Designing a helical minibinder against a Bacillaceae sigma-70 region 4 protein

The surface this binder covers is mostly one helical face of the target, a strip of valines and leucines bordered by charged side chains, plus parts of a neighboring helix and loop. The target is an RNA polymerase sigma-70 region 4 domain-containing protein from Bacillaceae, and the binder is a 67-residue, two-helix minibinder. Every structure and binding outcome here is a computer prediction, with nothing measured.

Target sequence: MIETTRLIFRSYNAIIKDLDVLRDLLEVTMQERENWWIGGRLFHSVPLDNAAKRVDMLSFRIEKLSEAIDELEEKKRLIQNKLSELDGIEYKVAYKRYVEGKDLQQIADEVDRSHDHVRRINSRLNATSMPQTG

Starting binder: NNMSAKEFRKFLKREKKAAKAERKEILRRAAAGEDPEELAREMAILFERYYRLLAQYMEIIRREEQQ

The binder's second helix makes most of the starting contacts. Its Phe47, Tyr50, Tyr51, Leu54, Tyr57 and Met58 line the strip formed by the target's Val21, Leu22, Leu25 and Val28, while its Glu48 and Glu65 pair with the target's Arg61 and Lys17. All swaps are in the binder, and each mutant is compared with the parent sequence, meaning the best design so far.

With Arg23Ala+Phe47Arg, computed binding goes down. Arg23, on the binder's first helix, only grazes the target's Gln31 and Asn35, whereas Phe47 sits against the target's Val28, Thr29, Glu32 and Leu58. The mutant has no reliable placement. Putting a charge into that largely nonpolar site is the likelier cost, though the two swaps cannot be separated.

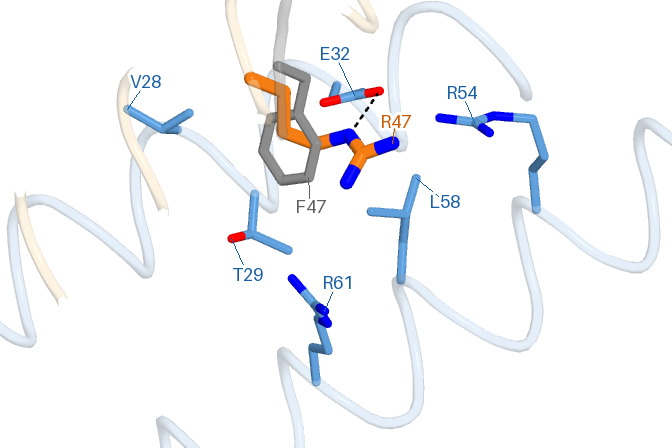
Phe47Arg near the target's Val28, Thr29, Glu32 and Leu58, with the old side chain gray, the new one orange and target residues blue. Throughout, dashed lines are the polar contacts of just the one model drawn; the description keeps to bonds found in a majority of the models.

Glu37Ile+Glu65Gln is predicted to weaken binding. The binder's Glu37 lies at the fringe, by the target's Ser45 and Pro47, and its Glu65 forms a salt bridge with the target's Lys17. Glutamine cannot supply that charge, which may matter, but the model finds no dependable arrangement to inspect.

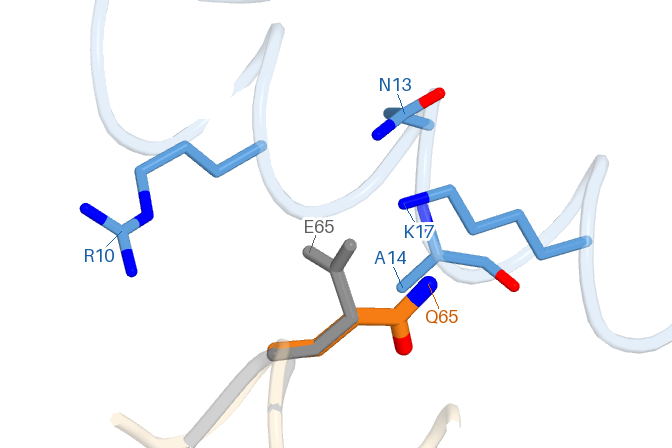
Glu65Gln laid onto the earlier design's pose, near the target's Arg10, Asn13, Ala14 and Lys17.

The predicted effect of Ala30Tyr is negative. This first-helix alanine just brushes Leu42 in the target's loop. A tyrosine ring may be too large for the space, although the mutant's position is too uncertain to show a clash.

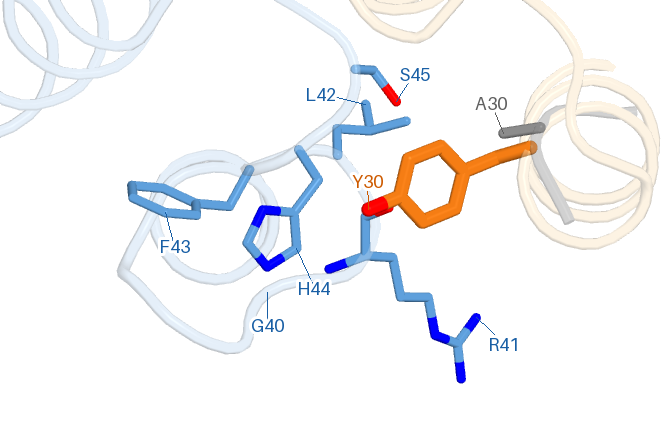
Ala30Tyr laid onto the earlier design's pose, beside the target's Gly40 through Ser45.

Phe47Tyr+Met58Val leaves computed binding about where it was. Tyrosine keeps the phenylalanine's contacts and adds a hydrogen bond to the target's Thr29. The shorter valine only skims the target's Leu22, where methionine covers Asp18, Val21 and Leu22, and the binder's Met43 loses the target's Leu42. A gain and a loss may be cancelling out. The parent sequence stays.

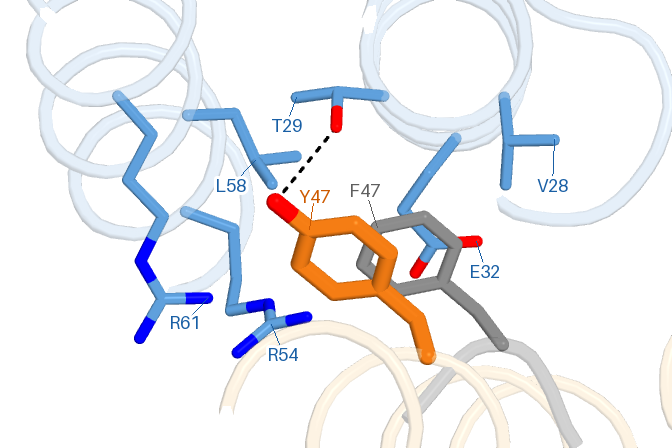
Phe47Tyr among the target's Val28, Thr29, Glu32, Leu58 and Arg61.

Phe47Ile on its own lowers computed binding. The model can no longer place the binder with confidence once the ring against the target's Val28, Thr29, Glu32 and Leu58 is gone. Since isoleucine is also hydrophobic, the site probably needs the reach and flat face of an aromatic side chain.

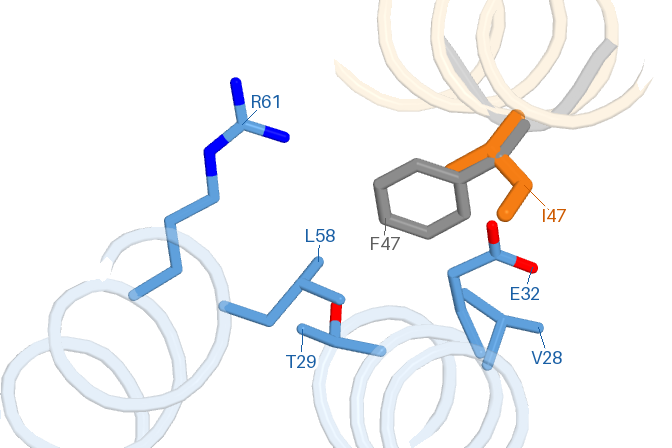
Phe47Ile laid onto the earlier design's pose, near the target's Val28, Thr29, Glu32 and Leu58.

For Arg23Lys+Arg62Leu, the predicted effect is negative. Both binder arginines make only glancing contact, Arg23 with the target's Gln31 and Asn35, and Arg62 with its Asp18. Leucine removes a positive charge near that aspartate, but such light contacts do not really explain the result, and the mutant gives no trustworthy structure.

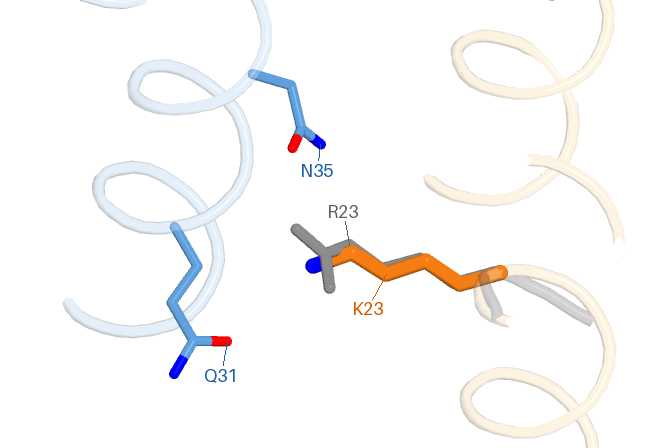
Arg23Lys laid onto the earlier design's pose, by the target's Gln31 and Asn35.

Met43Ser+Phe47Tyr is predicted to strengthen binding. Position 43 trades contact with the target's Leu42 for a hydrogen bond to its Glu32. Tyr47 keeps the ring contacts and hydrogen bonds to the target's Thr29 and Arg61, so its hydroxyl seems to suit the site's polar rim. On the binder's first helix, Arg9 gains a salt bridge to the target's Asp20, and Lys16 settles against the target's Asp24. Neither swap can take sole credit, and both enter the parent sequence.

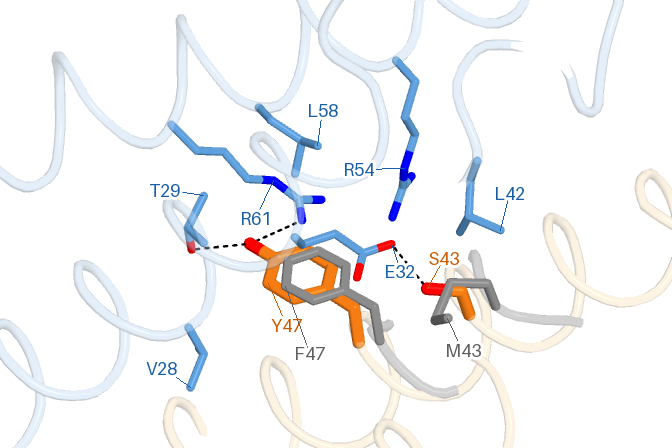
Phe47Tyr and Met43Ser with the target's Val28, Thr29, Glu32, Leu42 and Arg61.

Computed binding falls with Tyr47Gln+Leu54Trp, and the binder's placement becomes unreliable. Glutamine can hydrogen bond but lacks the ring that covers the target's Val28 and Leu58. Tryptophan may also crowd the spot where the binder's Leu54 meets the target's Val21, Asp24 and Leu25. Either could be responsible.

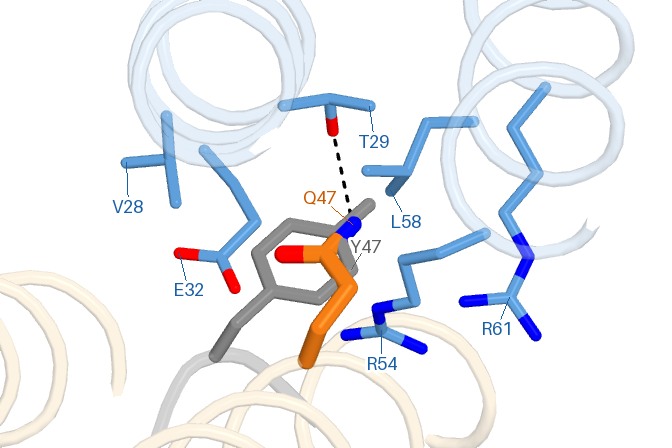
Tyr47Gln near the target's Val28, Thr29, Glu32 and Leu58.

Glu48Gln is predicted to weaken binding sharply. In the parent sequence, this second-helix glutamate forms salt bridges with the target's Arg54 and Arg61, and the mutant has no credible docked structure. Glutamine is nearly the same size and shape, which points to the negative charge as the important feature.

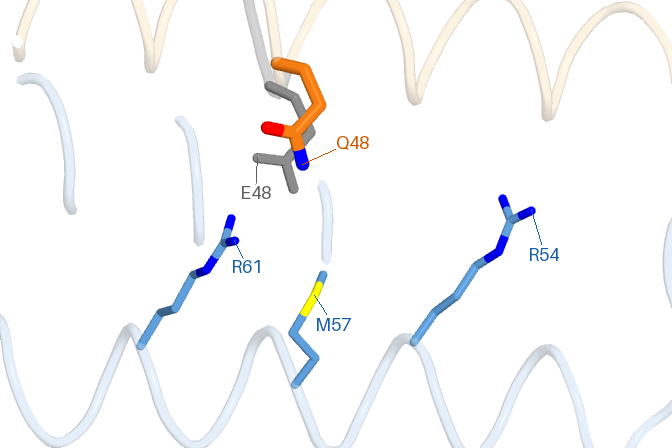
Glu48Gln beside the target's Arg54, Met57 and Arg61.

Computed binding goes up with Ser43Met+Gln66Ala. The restored methionine gives up serine's hydrogen bond to the target's Glu32 and rests against the target's Asn35. The binder's Arg23 now touches the target's Gln31 and hydrogen bonds to Asn35, while the binder's Tyr47 gains a hydrogen bond to that same Gln31. Position 66 has no lasting target contact either way, though alanine could help by favoring helix. The contributions cannot be separated, and both swaps carry forward.

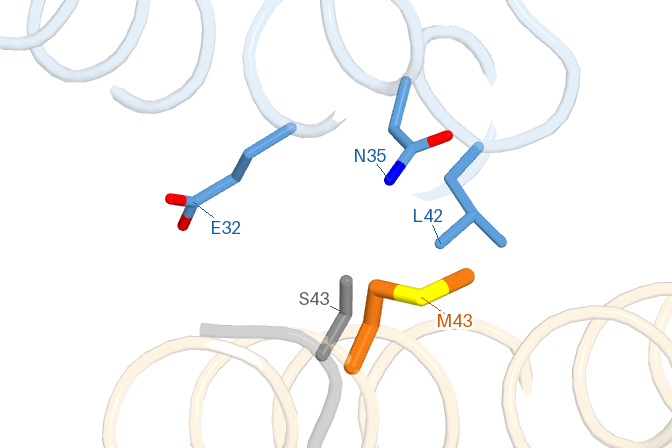
Ser43Met with the target's Glu32, Asn35 and Leu42.

Leu27Phe+Leu54Asn has a strongly negative predicted effect. On the first helix, position 27 goes from grazing the target's Leu42 to leaning on its Arg41. Asn54 keeps contact with the target's Leu25 but not Asp24, and puts a polar amide on the hydrophobic strip, which is probably unfavorable. The binder shifts, and although its Tyr47 gains contacts, its Lys16 loses a salt bridge to the target's Glu27, and its Arg23 and Met43 release the target's Asn35. Either swap could drive the shift.

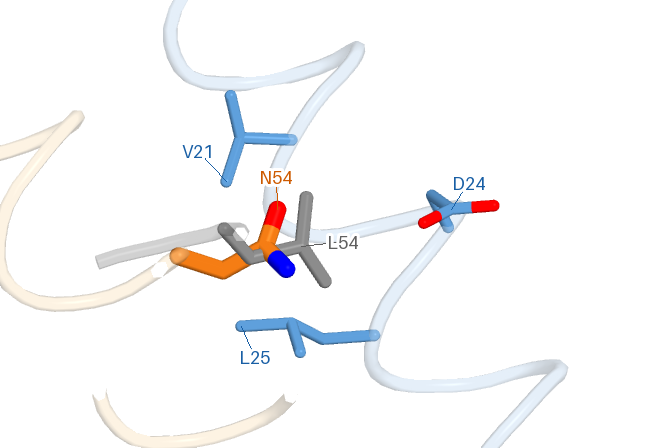
Leu54Asn against the target's Val21, Asp24 and Leu25.

Leu54Val alone raises computed binding. Leucine touches the target's Asp24 and Leu25, whereas valine touches Val21 and Leu25, a better nonpolar match. The smaller side chain may also let the helix seat better: the binder's Glu48 regains salt bridges to the target's Arg54 and Arg61, and its Arg9 reaches the target's Val21. Tyr47 of the binder gives up the target's Gln31 and Asn35. Val54 joins the parent sequence.

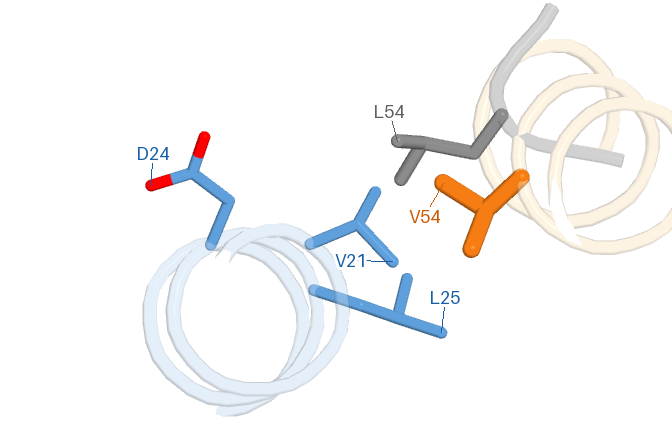
Leu54Val against the target's Val21, Asp24 and Leu25.

With Arg9Val+Lys16Leu, computed binding drops steeply. These first-helix residues face an acidic edge, Arg9 pairing with the target's Asp20 and Asp24, and Lys16 with its Asp24 and Glu27. Their long side chains also touch the target's Val21 and Val28, respectively. The nonpolar replacements cannot form salt bridges, a plausible reason the model fails to settle on a placement, though their separate effects are unknown.

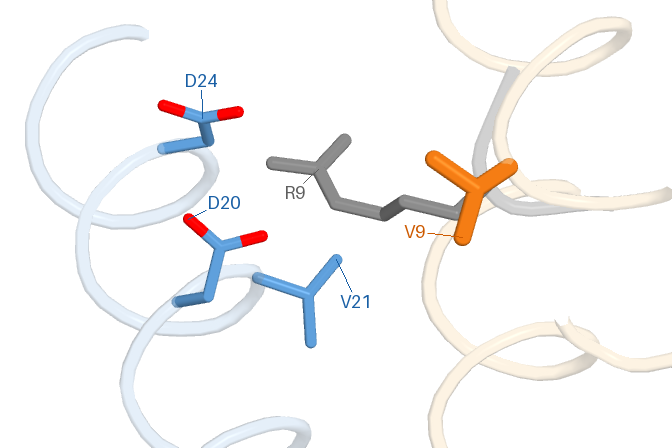
Arg9Val laid onto the earlier design's pose, near the target's Asp20, Val21 and Asp24.

Ala44Leu is predicted to weaken binding. The second-helix alanine hardly reaches the target's Glu32 and Arg54, while leucine presses against both, and the binder shifts. Its Arg9 leaves the target's Asp20, Val21 and Asp24 and lands near the like-charged Lys17. Extra bulk here seems to buy local contact at the expense of better interactions elsewhere.

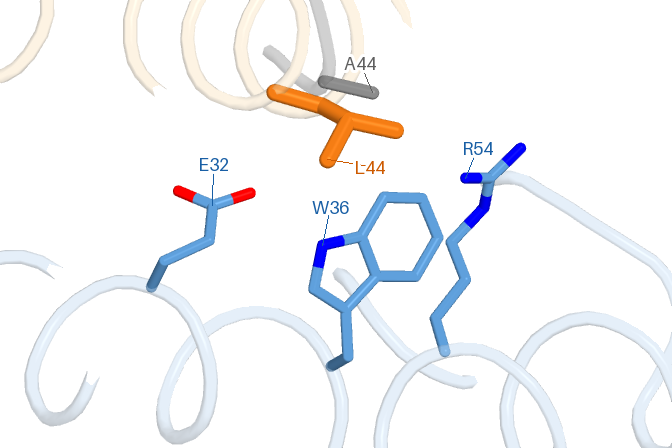
Ala44Leu among the target's Glu32, Trp36 and Arg54.

The predicted effect of Pro36Ser+Tyr47Lys is large and negative. Serine loses the proline's contact with the target's Ser45. The binder adopts a different orientation, with Lys47 pairing with the target's Glu34 and touching its Trp37, away from the tyrosine's site. This fits a need for an aromatic anchor, although losing the proline may contribute.

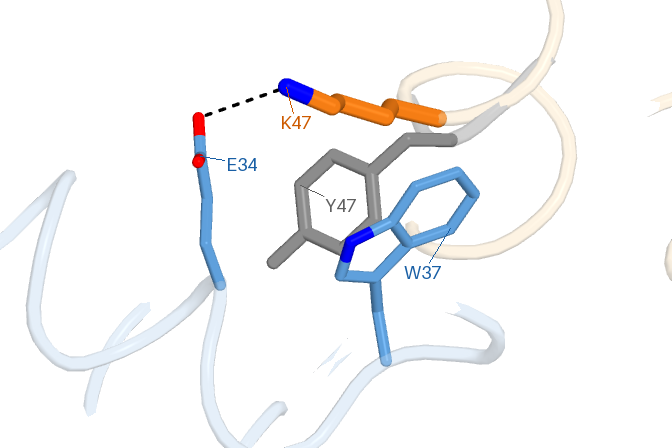
Tyr47Lys with the old binder laid onto the new pose, near the target's Glu34 and Trp37.

Met58Arg makes no real difference to computed binding. Methionine covers the target's Asp18, Val21 and Leu22, while arginine keeps Leu22 and forms a salt bridge with Asp18. The binder's Arg62 loses its own bridge to that aspartate, so one arginine appears simply to replace the other. The parent sequence keeps methionine.

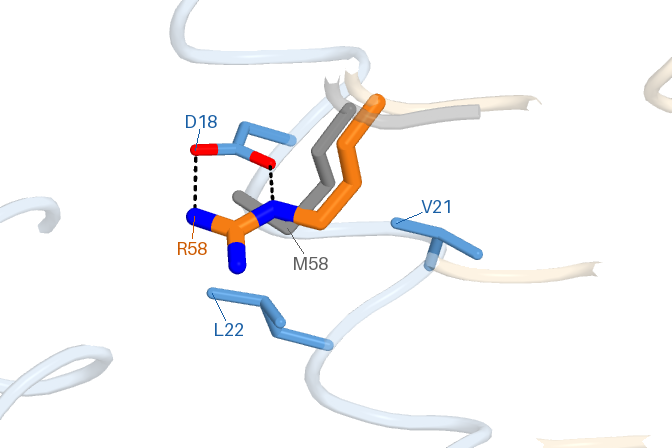
Met58Arg beside the target's Asp18, Val21 and Leu22.

Computed binding is essentially unchanged by Glu64Gln. Near the binder's C-terminus, Glu64 has a salt bridge to the target's Lys17 and a backbone hydrogen bond with its Arg10, while glutamine holds no stable contact. The binder's Arg9 loses the target's Asp20 and Asp24, but its Lys13 picks up Asp20, which may compensate. The swap is not kept.

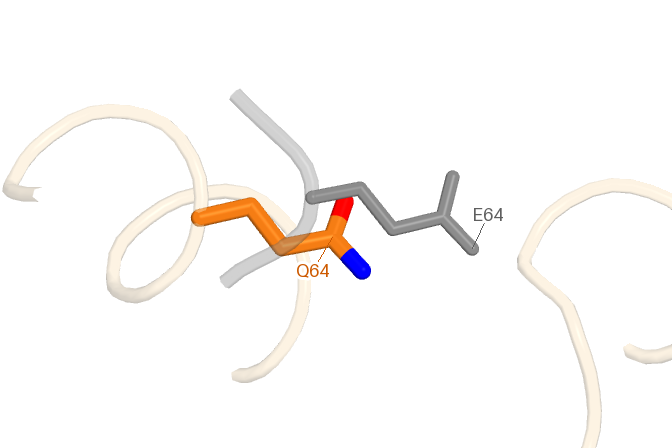
Glu64Gln with the old binder laid onto the new pose, with no target residue close enough to be drawn.

Leu12Pro sends computed binding far down. Proline actually touches the target's Val21 more than leucine does, but it lacks the backbone NH a helix needs and probably distorts the first helix. Consistent with that, the binder's Arg9 loses the target's Asp20, Val21 and Asp24. The binder's Glu65 also ends up near the target's like-charged Asp18.

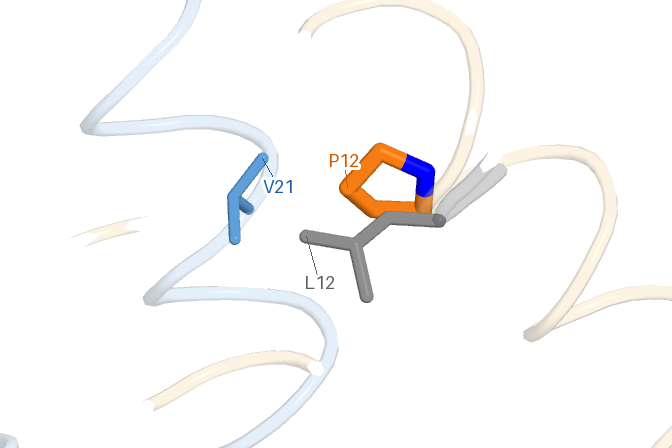
Leu12Pro with the old binder laid onto the new pose, beside the target's Val21.

The best design overall is the Leu54Val mutant, which differs from the start by Phe47Tyr+Leu54Val+Gln66Ala, with position 43 back at methionine. Its predicted binding is far stronger than the starting binder's, and its interface is modelled with confidence.

Final binder: NNMSAKEFRKFLKREKKAAKAERKEILRRAAAGEDPEELAREMAILYERYYRLVAQYMEIIRREEAQ

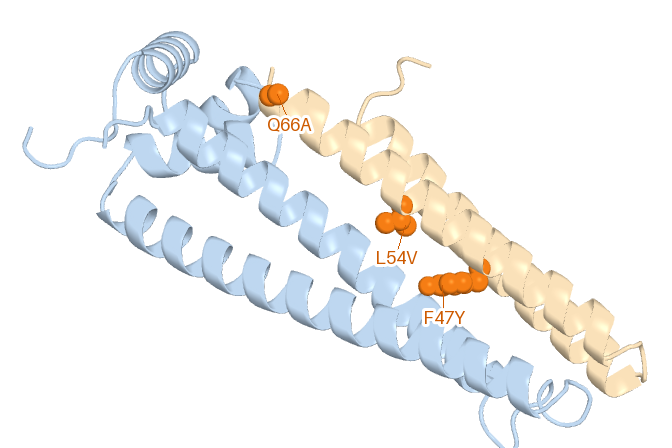
The whole final complex, with the target pale blue, the binder pale orange and side chains that differ from the start as orange spheres.

For this target, the predictions favor an aromatic ring at binder position 47, against the target's Val28, Thr29, Glu32 and Leu58. Tyrosine adds a hydrogen bond to Thr29 there, though it is never tested alone. They also favor a compact hydrophobic residue at 54, over the target's Val21 and Leu25, and a negative charge at 48, facing the target's Arg54 and Arg61. The binder's Tyr50, Tyr51 and Tyr57 complete the cover of the hydrophobic strip but are never varied. Along the target's Asp20, Asp24 and Glu27, the predictions favor long, positive side chains, supplied by binder positions 9 and 16.

Binder positions 58 and 64 look more forgiving, accepting arginine and glutamine respectively. The predictions argue against removing the ring at 47, neutralizing 48, stripping the charges from 9 and 16 together, adding bulk at 30 or 44, or putting proline at 12 within the first helix.